# Interface mutations in a minibinder against an Asgard Roadblock/LAMTOR2 protein

Target, a Roadblock/LAMTOR2 domain-containing protein from the Asgard group: MVEDINKTVVRQVGAVRKDMARRTVNMVDKAKIEKIVADVMAANADIQGIVVCDAKGNVIFGHTITGDVKHAEVAKLAVKIAANSAQLVSGLDQGGLKEVTIASEKGLVVILGDVELVLAGIAGETAREAMGLIRIALRRALLNMVAD

Starting design, a helical minibinder of 72 residues: SREDRSLAFALYVALKHGDYEAARKFLKRMKHVSAEEIEKNIRKLAKKYNIPEKEAEEIEKTLSKLLKERDQ

The predicted pose of the binder on its target:
Amino acid sequence: MVEDINKTVVRQVGAVRKDMARRTVNMVDKAKIEKIVADVMAANADIQGIVVCDAKGNVIFGHTITGDVKHAEVAKLAVKIAANSAQLVSGLDQGGLKEVTIASEKGLVVILGDVELVLAGIAGETAREAMGLIRIALRRALLNMVAD
Amino acid sequence: SREDRSLAFALYVALKHGDYEAARKFLKRMKHVSAEEIEKNIRKLAKKYNIPEKEAEEIEKTLSKLLKERDQ
């Protein structure tokens, strides 16, 4: 498409823009994700970790302040849980998956998805009393990560 | 505390991106944390994320300057 528009000048400009956009998205995606994760966790002490991955479970960035958490294992499980949950709601004619919230004995895990990104938020026991606020903060973080 | 560790991470990210106004803001929120403890936590984070040694040295140098500013 871009290559069909004035191959001399526009293709050169298009190639530079495509390369810059890919490089900007790659750098901005990781650097942007890193900053968004840092800001969300600084504002929400009950959030103990965030792992961001692609739809295949490849970790893009993760940070956790508790335990020796293996981000790749969290990402892999989060994608599997999201995929199975999406199948469930689709089979019940409820449309696409928005979110999975897992309440555990000692905390919460919130799994959110977009077309290209999966975010897993890890929060402690006290986060259950503010679950609505935590879910909102994590959804906003994901939206900011995918925004242009 | 967990809050202090989250602030240390935010400080680390700010320093890594050259956002020194954000770094100063986070250091003010960490005024109860000693300069030595902050430097230790930033070194741990640099090691955790395997950043280049030269980048880690620059971060530590800048952090030292900002801590002196904070502690005056």

The site on the target comprised a helix running through Ala31, Glu34, Lys35, Ala38 and Ala42, and a neighboring strand bearing Phe61 and His63 that led into a loop at Ile65. The binder laid its first helix across this surface, while its third helix met the strand. All structures and binding outcomes were computed, and none was measured in an experiment. Each design was made from, and compared with, the best one so far, called the incumbent.

## The target strand and adjoining loop

Carrying arginine 5 to isoleucine, leucine 7 to phenylalanine and lysine 48 to asparagine, the binder was predicted to be far weaker than the starting design. Binder Arg5 and Lys48 had hydrogen-bonded to the backbone of target Ile65 and Thr64, respectively, while binder Leu7 had grazed target Ala42. The mutant could not be placed reliably on the target, and the loss could not be assigned to any one mutation. The starting design remained the incumbent.

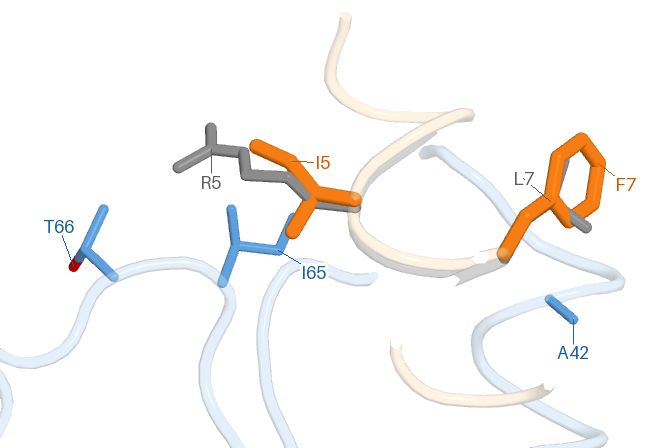
Arginine 5 to isoleucine and leucine 7 to phenylalanine near target Ala42, Ile65 and Thr66, with old side chains in gray, new ones in orange and target residues in blue. The close-ups each come from a single predicted structure, whose polar contacts are dashed; some don't hold up in repeat predictions, and the text doesn't count them.

The tyrosine 49 to histidine form of the binder was modeled as gripping the target more tightly. Binder Tyr49, in the third helix, had rested against target Phe61 and hydrogen-bonded to target His63 and the Gly62 backbone. His49 gave up the backbone bond, kept the other contacts and also packed against His63. The smaller polar ring may have fitted more closely against the strand. This design became the incumbent.

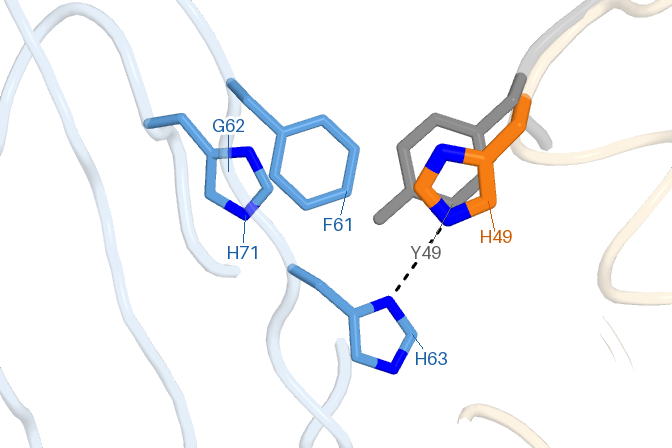
Tyrosine 49 to histidine, with target Phe61, Gly62, His63 and His71.

## The face of the binder's first helix

The valine 13 to leucine variant was predicted to bind far worse. Binder Val13 had sat among Glu34, Lys35 and Ala38 of the target helix, and with leucine no dependable bound arrangement emerged. Both side chains are hydrophobic, so the likely difficulty was shape: closely apposed helices may leave no room for the longer leucine. Valine was retained.

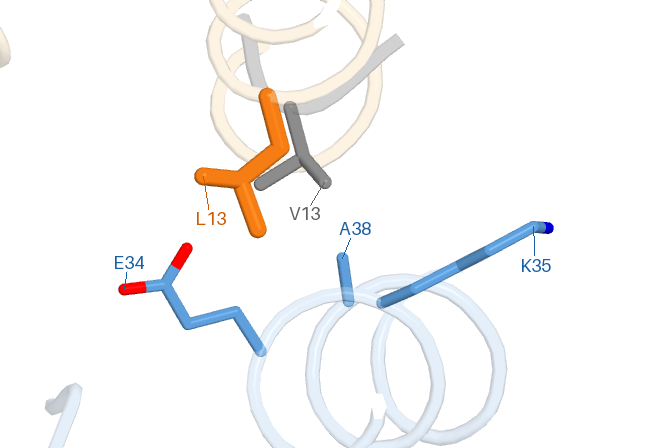
Valine 13 to leucine, with target Glu34, Lys35 and Ala38.

When arginine 2 to lysine, arginine 5 to lysine and histidine 17 to tyrosine were combined, predicted binding improved. In the incumbent, binder Arg2 had formed a salt bridge with target Asp46, hydrogen-bonded to target Thr126 and lain against target Gln48 and Ile65. Lys2 kept only the Ile65 contact, and binder Lys5 stayed against Ile65 without the arginine's backbone bond. Binder Asp19 also lost its salt bridge to target Lys35.

Against these losses, binder Tyr17 preserved the histidine's contact with target Ala31 and its hydrogen bond to target Glu34, and added packing against Glu34 and Lys35. An aromatic ring can cover the aliphatic stems of such charged residues, which may explain the gain, although the tyrosine was not tested alone. All three mutations were carried forward.

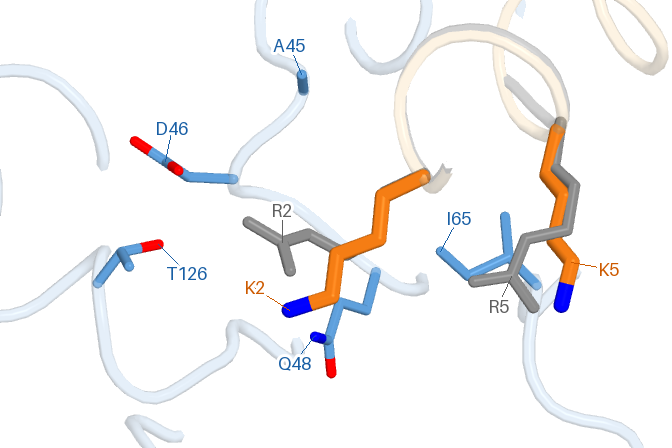
Arginine 2 to lysine and arginine 5 to lysine, with target Ala45, Asp46, Gln48, Ile65 and Thr126.

With alanine 10 to valine, tyrosine 17 to serine and lysine 68 to glutamate, predicted binding fell steeply. Binder Ala10 had faced target Ala38 at close range, whereas binder Lys68, in the fourth helix, had made no lasting contact. The new complex was too uncertain to interpret. Crowding by valine and removal of the Tyr17 ring from the target helix were both plausible causes, and none of the mutations was kept.

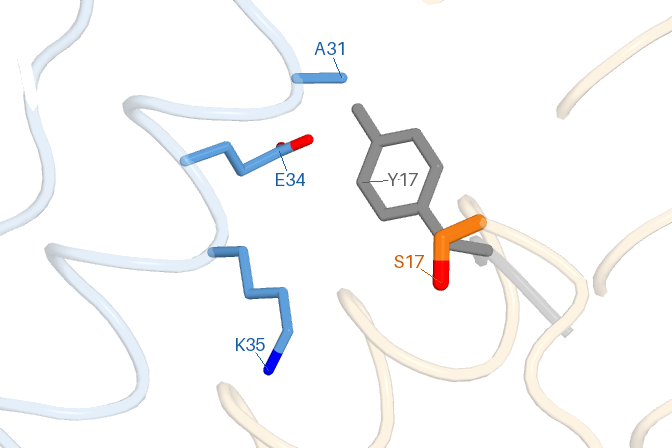
Tyrosine 17 to serine, with target Ala31, Glu34 and Lys35.

Computed against the incumbent, phenylalanine 9 to methionine was strongly negative for binding. Binder Phe9 had spanned the site, touching Val37 and Ala38 on the target helix and Phe61 and His63 on the target strand. With methionine, the binder had no well-defined position. Hydrophobicity alone thus seemed insufficient, perhaps because a flexible chain cannot fill this space as a rigid, flat ring does. Phe9 stayed.

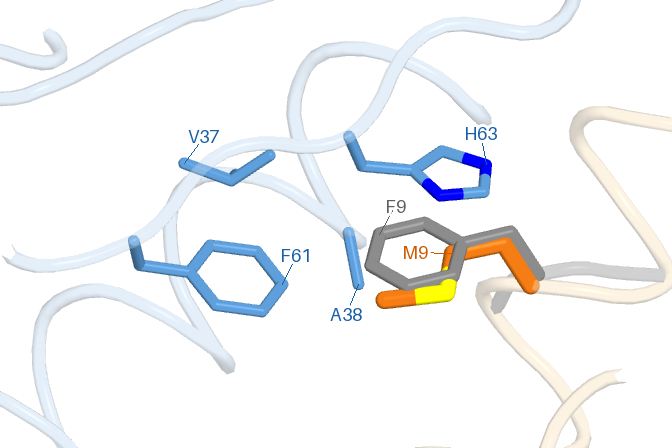
Phenylalanine 9 to methionine, with target Val37, Ala38, Phe61 and His63.

## The binder's first and third helices

Carrying leucine 45 to lysine, the binder was expected to be far weaker than the incumbent. Binder Leu45 had only brushed target His63, and Lys45 made no persistent contact. Other contacts disappeared too: binder Lys16 no longer packed against target Glu34, binder Lys48 lost its bond to the target Thr64 backbone, and binder His49 left target Phe61. A long, charged side chain here may have disturbed how the binder's helices were seated. The mutation was discarded.

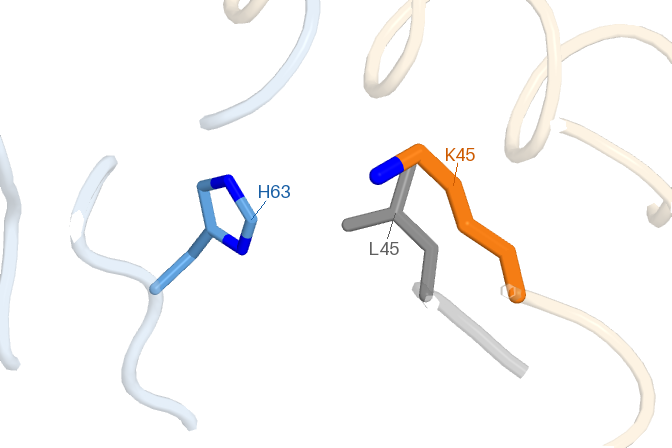
Leucine 45 to lysine, with target His63.

The variant combining valine 13 to serine, tyrosine 17 to aspartate and leucine 45 to lysine was predicted to bind far worse. It yielded no trustworthy complex. Binder Val13 and Tyr17 had both covered target Glu34 and Lys35, and small polar replacements would presumably surrender that packing. Lys45 had already been damaging alone, however, so their share was unknown. The incumbent stood.

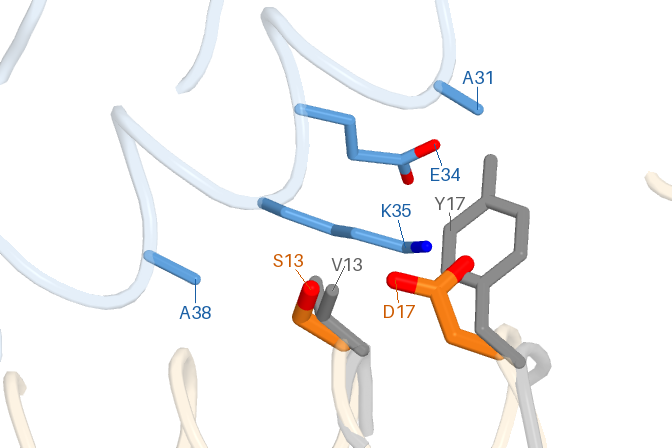
Valine 13 to serine and tyrosine 17 to aspartate, laid onto the earlier design's pose, with target Ala31, Glu34, Lys35 and Ala38.

When lysine 2 to glycine, lysine 16 to threonine and leucine 45 to proline were made together, modeled binding worsened greatly. Binder Lys2 had touched target Ile65, and binder Lys16 had packed and formed a salt bridge with target Glu34. The mutant's placement was unresolved. Threonine cannot make that salt bridge, and glycine and proline both tend to destabilize helices, so any of the three could have contributed. None was adopted.

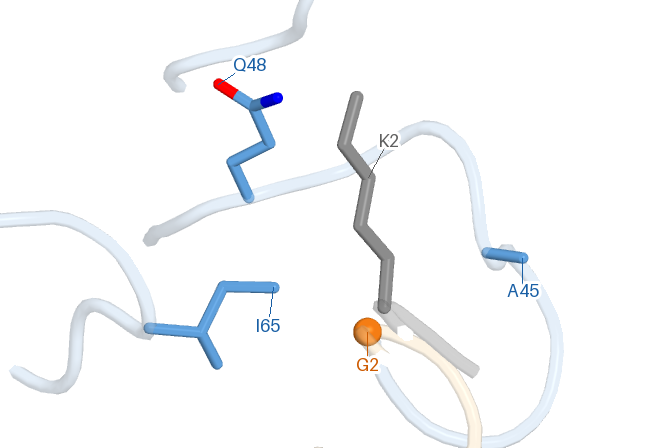
Lysine 2 to glycine, with target Ala45, Gln48 and Ile65.

## The charged rim and the aromatic contacts

With alanine 22 to lysine, predicted binding went up. Binder Ala22, in the second helix, had made no sustained contact with the target, whereas Lys22 reached target Asp39 and formed a salt bridge. The longer, positive side chain apparently recruited an acidic group at the rim without costing an existing contact. This design became the incumbent.

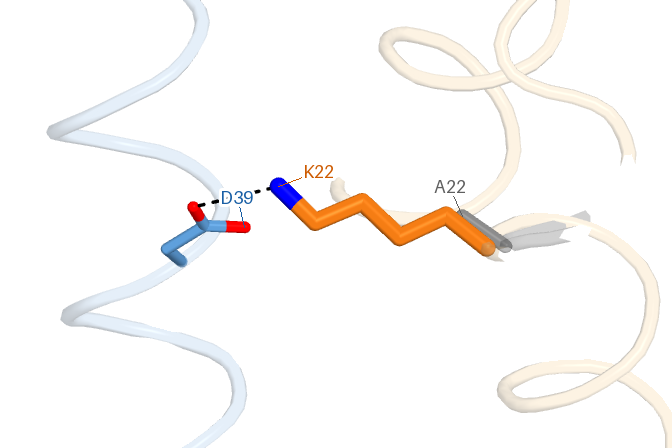
Alanine 22 to lysine, with target Asp39.

The computed effect of histidine 49 to leucine was negative for binding. Binder His49 had packed against target Phe61 and His63 and hydrogen-bonded to the latter. Leu49 lost these contacts and only skimmed target Glu34. Since both tyrosine and histidine had engaged the strand, this position appeared to suit a ring able to form a hydrogen bond. Histidine was retained.

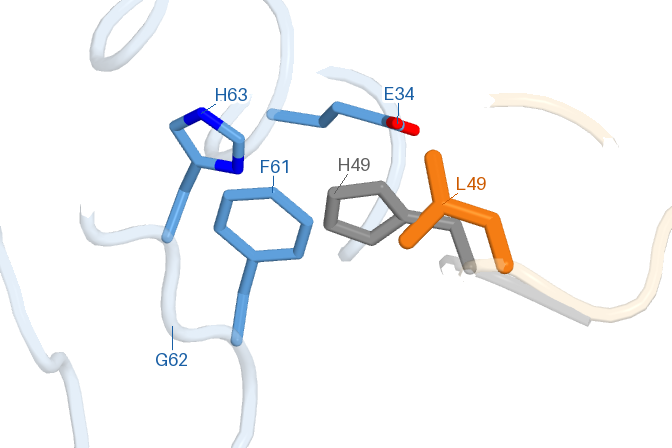
Histidine 49 to leucine, with target Glu34, Phe61, Gly62 and His63.

Carrying phenylalanine 9 to glutamine, tyrosine 17 to phenylalanine and phenylalanine 26 to tryptophan, the binder was predicted to be much weaker. No reliable binding mode was found. The mutations put a polar amide where binder Phe9 had bridged helix and strand, removed the Tyr17 hydroxyl available to target Glu34, and enlarged binder Phe26, which had rested on target Ala42. The earlier methionine result made position 9 a likely contributor, but the effects were not separable. The design was set aside.

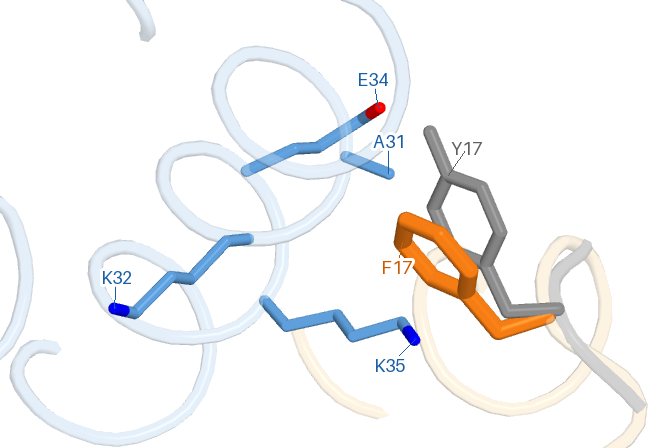
Tyrosine 17 to phenylalanine, laid onto the earlier design's pose, with target Ala31, Lys32, Glu34 and Lys35.

The aspartate 19 to glutamate variant was predicted to bind about as well as the incumbent. Binder Asp19, in the loop after the first helix, had no stable partner on the target, while the longer Glu19 formed a salt bridge with target Lys35. An exposed ion pair on a loop may barely repay the cost of displacing water and ordering the side chains. The incumbent was unchanged.

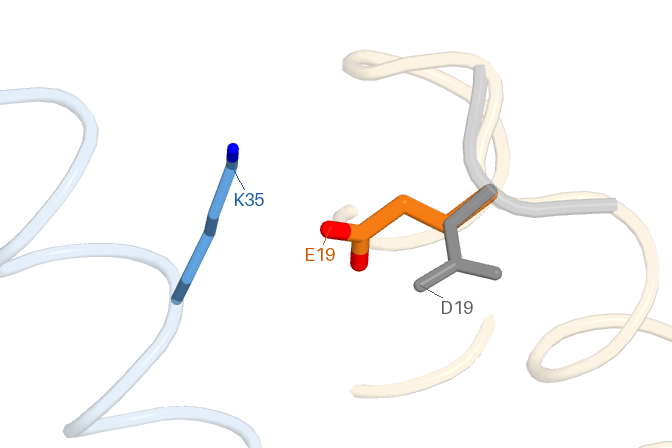
Aspartate 19 to glutamate, with target Lys35.

For phenylalanine 9 to serine, tyrosine 17 to valine and lysine 48 to threonine together, computed binding worsened sharply. The binder lost the Phe9 ring from the center of the site, the Tyr17 ring from the target helix and the Lys48 side chain that had reached the target Thr64 backbone. The shorter replacements presumably left much of this surface uncovered, although the model was too uncertain to show their contacts. They were not carried forward.

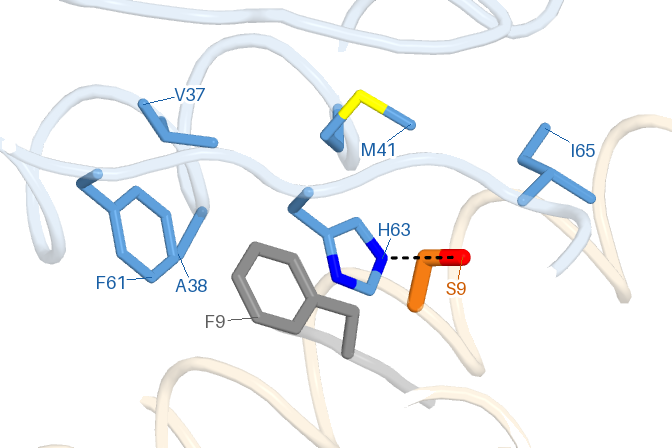
Phenylalanine 9 to serine, with target Val37, Ala38, Met41, Phe61, His63 and Ile65.

## The flanks of the interface

With lysine 2 to arginine, tyrosine 17 to glutamate and alanine 23 to isoleucine, predicted binding dropped a long way. Binder Arg2 touched target Gln48 as well as Ile65, and binder position 23 made no regular contact before or after. Binder Glu17 lay against target Lys35 but lost the tyrosine's contacts with target Ala31 and Glu34.

Elsewhere, binder Lys16 and Phe26 lost their packing against target Glu34 and Ala42, respectively, and binder Lys22 came close to the like charge of target Lys35. Replacing a ring with an acid near Glu34 may have shifted the interface, though this mutation was not isolated. The incumbent was kept.

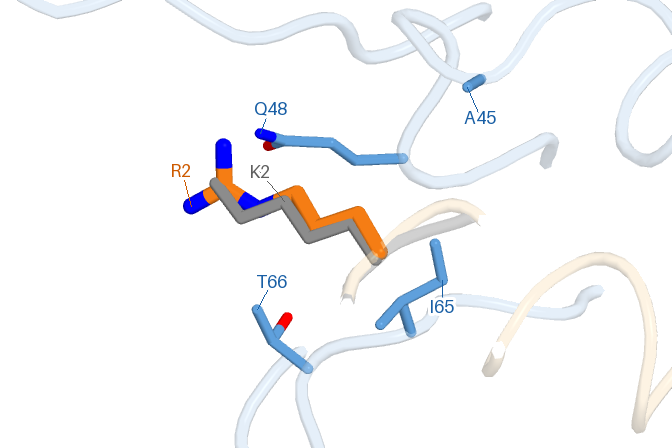
Lysine 2 to arginine, with target Ala45, Gln48, Ile65 and Thr66.

Computed against the incumbent, the combination of aspartate 19 to glutamate, leucine 45 to asparagine and lysine 48 to methionine was positive for binding. Binder Glu19 both packed against target Lys35 and formed a salt bridge with it. Binder Asn45, like the leucine, only grazed target His63, and binder Met48 exchanged the lysine's backbone hydrogen bond for glancing contact with target His63 and Thr64. Glu19 alone had made little difference, so the contacts did not readily explain the gain. All three mutations entered the incumbent.

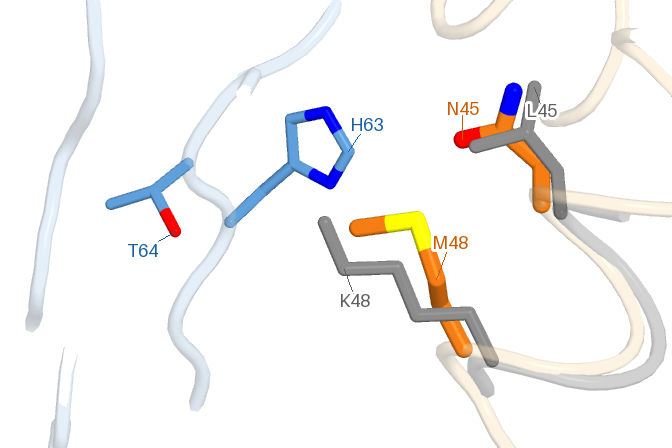
Lysine 48 to methionine and leucine 45 to asparagine, with target His63 and Thr64.

The lysine 5 to tryptophan form was modeled as gripping the target about as tightly as the incumbent. Binder Trp5 leaned on target Ile65, as the lysine had. Binder Phe9 gained contact with target Met41, while binder Glu19 lost its packing against target Lys35. Position 5 seemed to have room for a bulky ring without profiting from it, and lysine was retained.

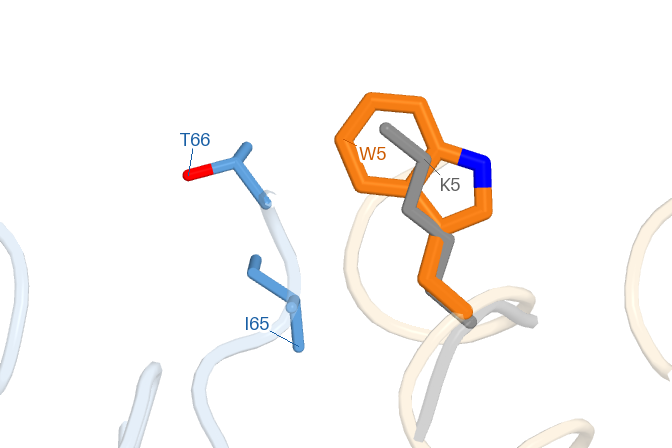
Lysine 5 to tryptophan, with target Ile65 and Thr66.

The glutamate 19 to aspartate variant was expected to bind about equally well. The shorter binder Asp19 lost both the packing and the salt bridge with target Lys35. This agreed with the opposite swap tested earlier, and suggested that the gain from the triple mutant lay mainly with binder Asn45, Met48 or both. The incumbent kept Glu19.

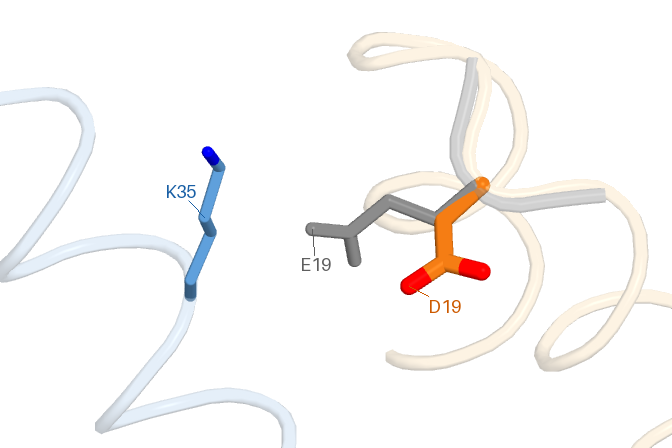
Glutamate 19 to aspartate, with target Lys35.

## The interface as a whole

The best design carried arginine 2 to lysine, arginine 5 to lysine, histidine 17 to tyrosine, aspartate 19 to glutamate, alanine 22 to lysine, leucine 45 to asparagine, lysine 48 to methionine and tyrosine 49 to histidine. It was predicted to bind far better than the starting design, and its interface was modeled with confidence.

Final design: SKEDKSLAFALYVALKYGEYEKARKFLKRMKHVSAEEIEKNIRKNAKMHNIPEKEAEEIEKTLSKLLKERDQ

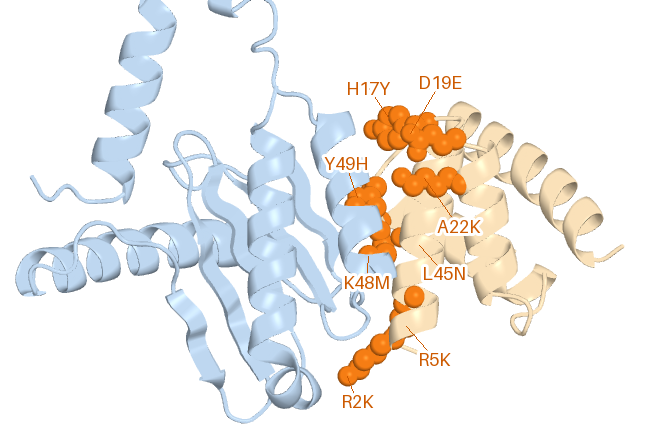
The final complex, with the target in pale blue, the binder in pale orange and side chains that differ from the start as orange spheres.

The predictions favored a closely fitted first helix on the binder, with phenylalanine at position 9 between the target's helix and strand and a compact valine at 13 against that helix. Even conservative hydrophobic replacements at these positions were very costly. Alanine at 10, lysine at 16 beside target Glu34 and tyrosine at 17 across target Ala31, Glu34 and Lys35 completed this face, although the evidence for them came only from combined mutations.

Beyond that helix, the predictions favored histidine at binder position 49, against target Phe61 and His63, and lysine at 22, paired with target Asp39. Asparagine at binder position 45 and methionine at 48 were favored together, for reasons that remained unclear. Binder position 5 accepted lysine or tryptophan and position 19 accepted either acid, so an added salt bridge did not always improve predicted binding. The changes to avoid in the binder were loss of the ring at 9, extra length at 13, lysine at 45, leucine at 49 and, less certainly, small or acidic residues at 17.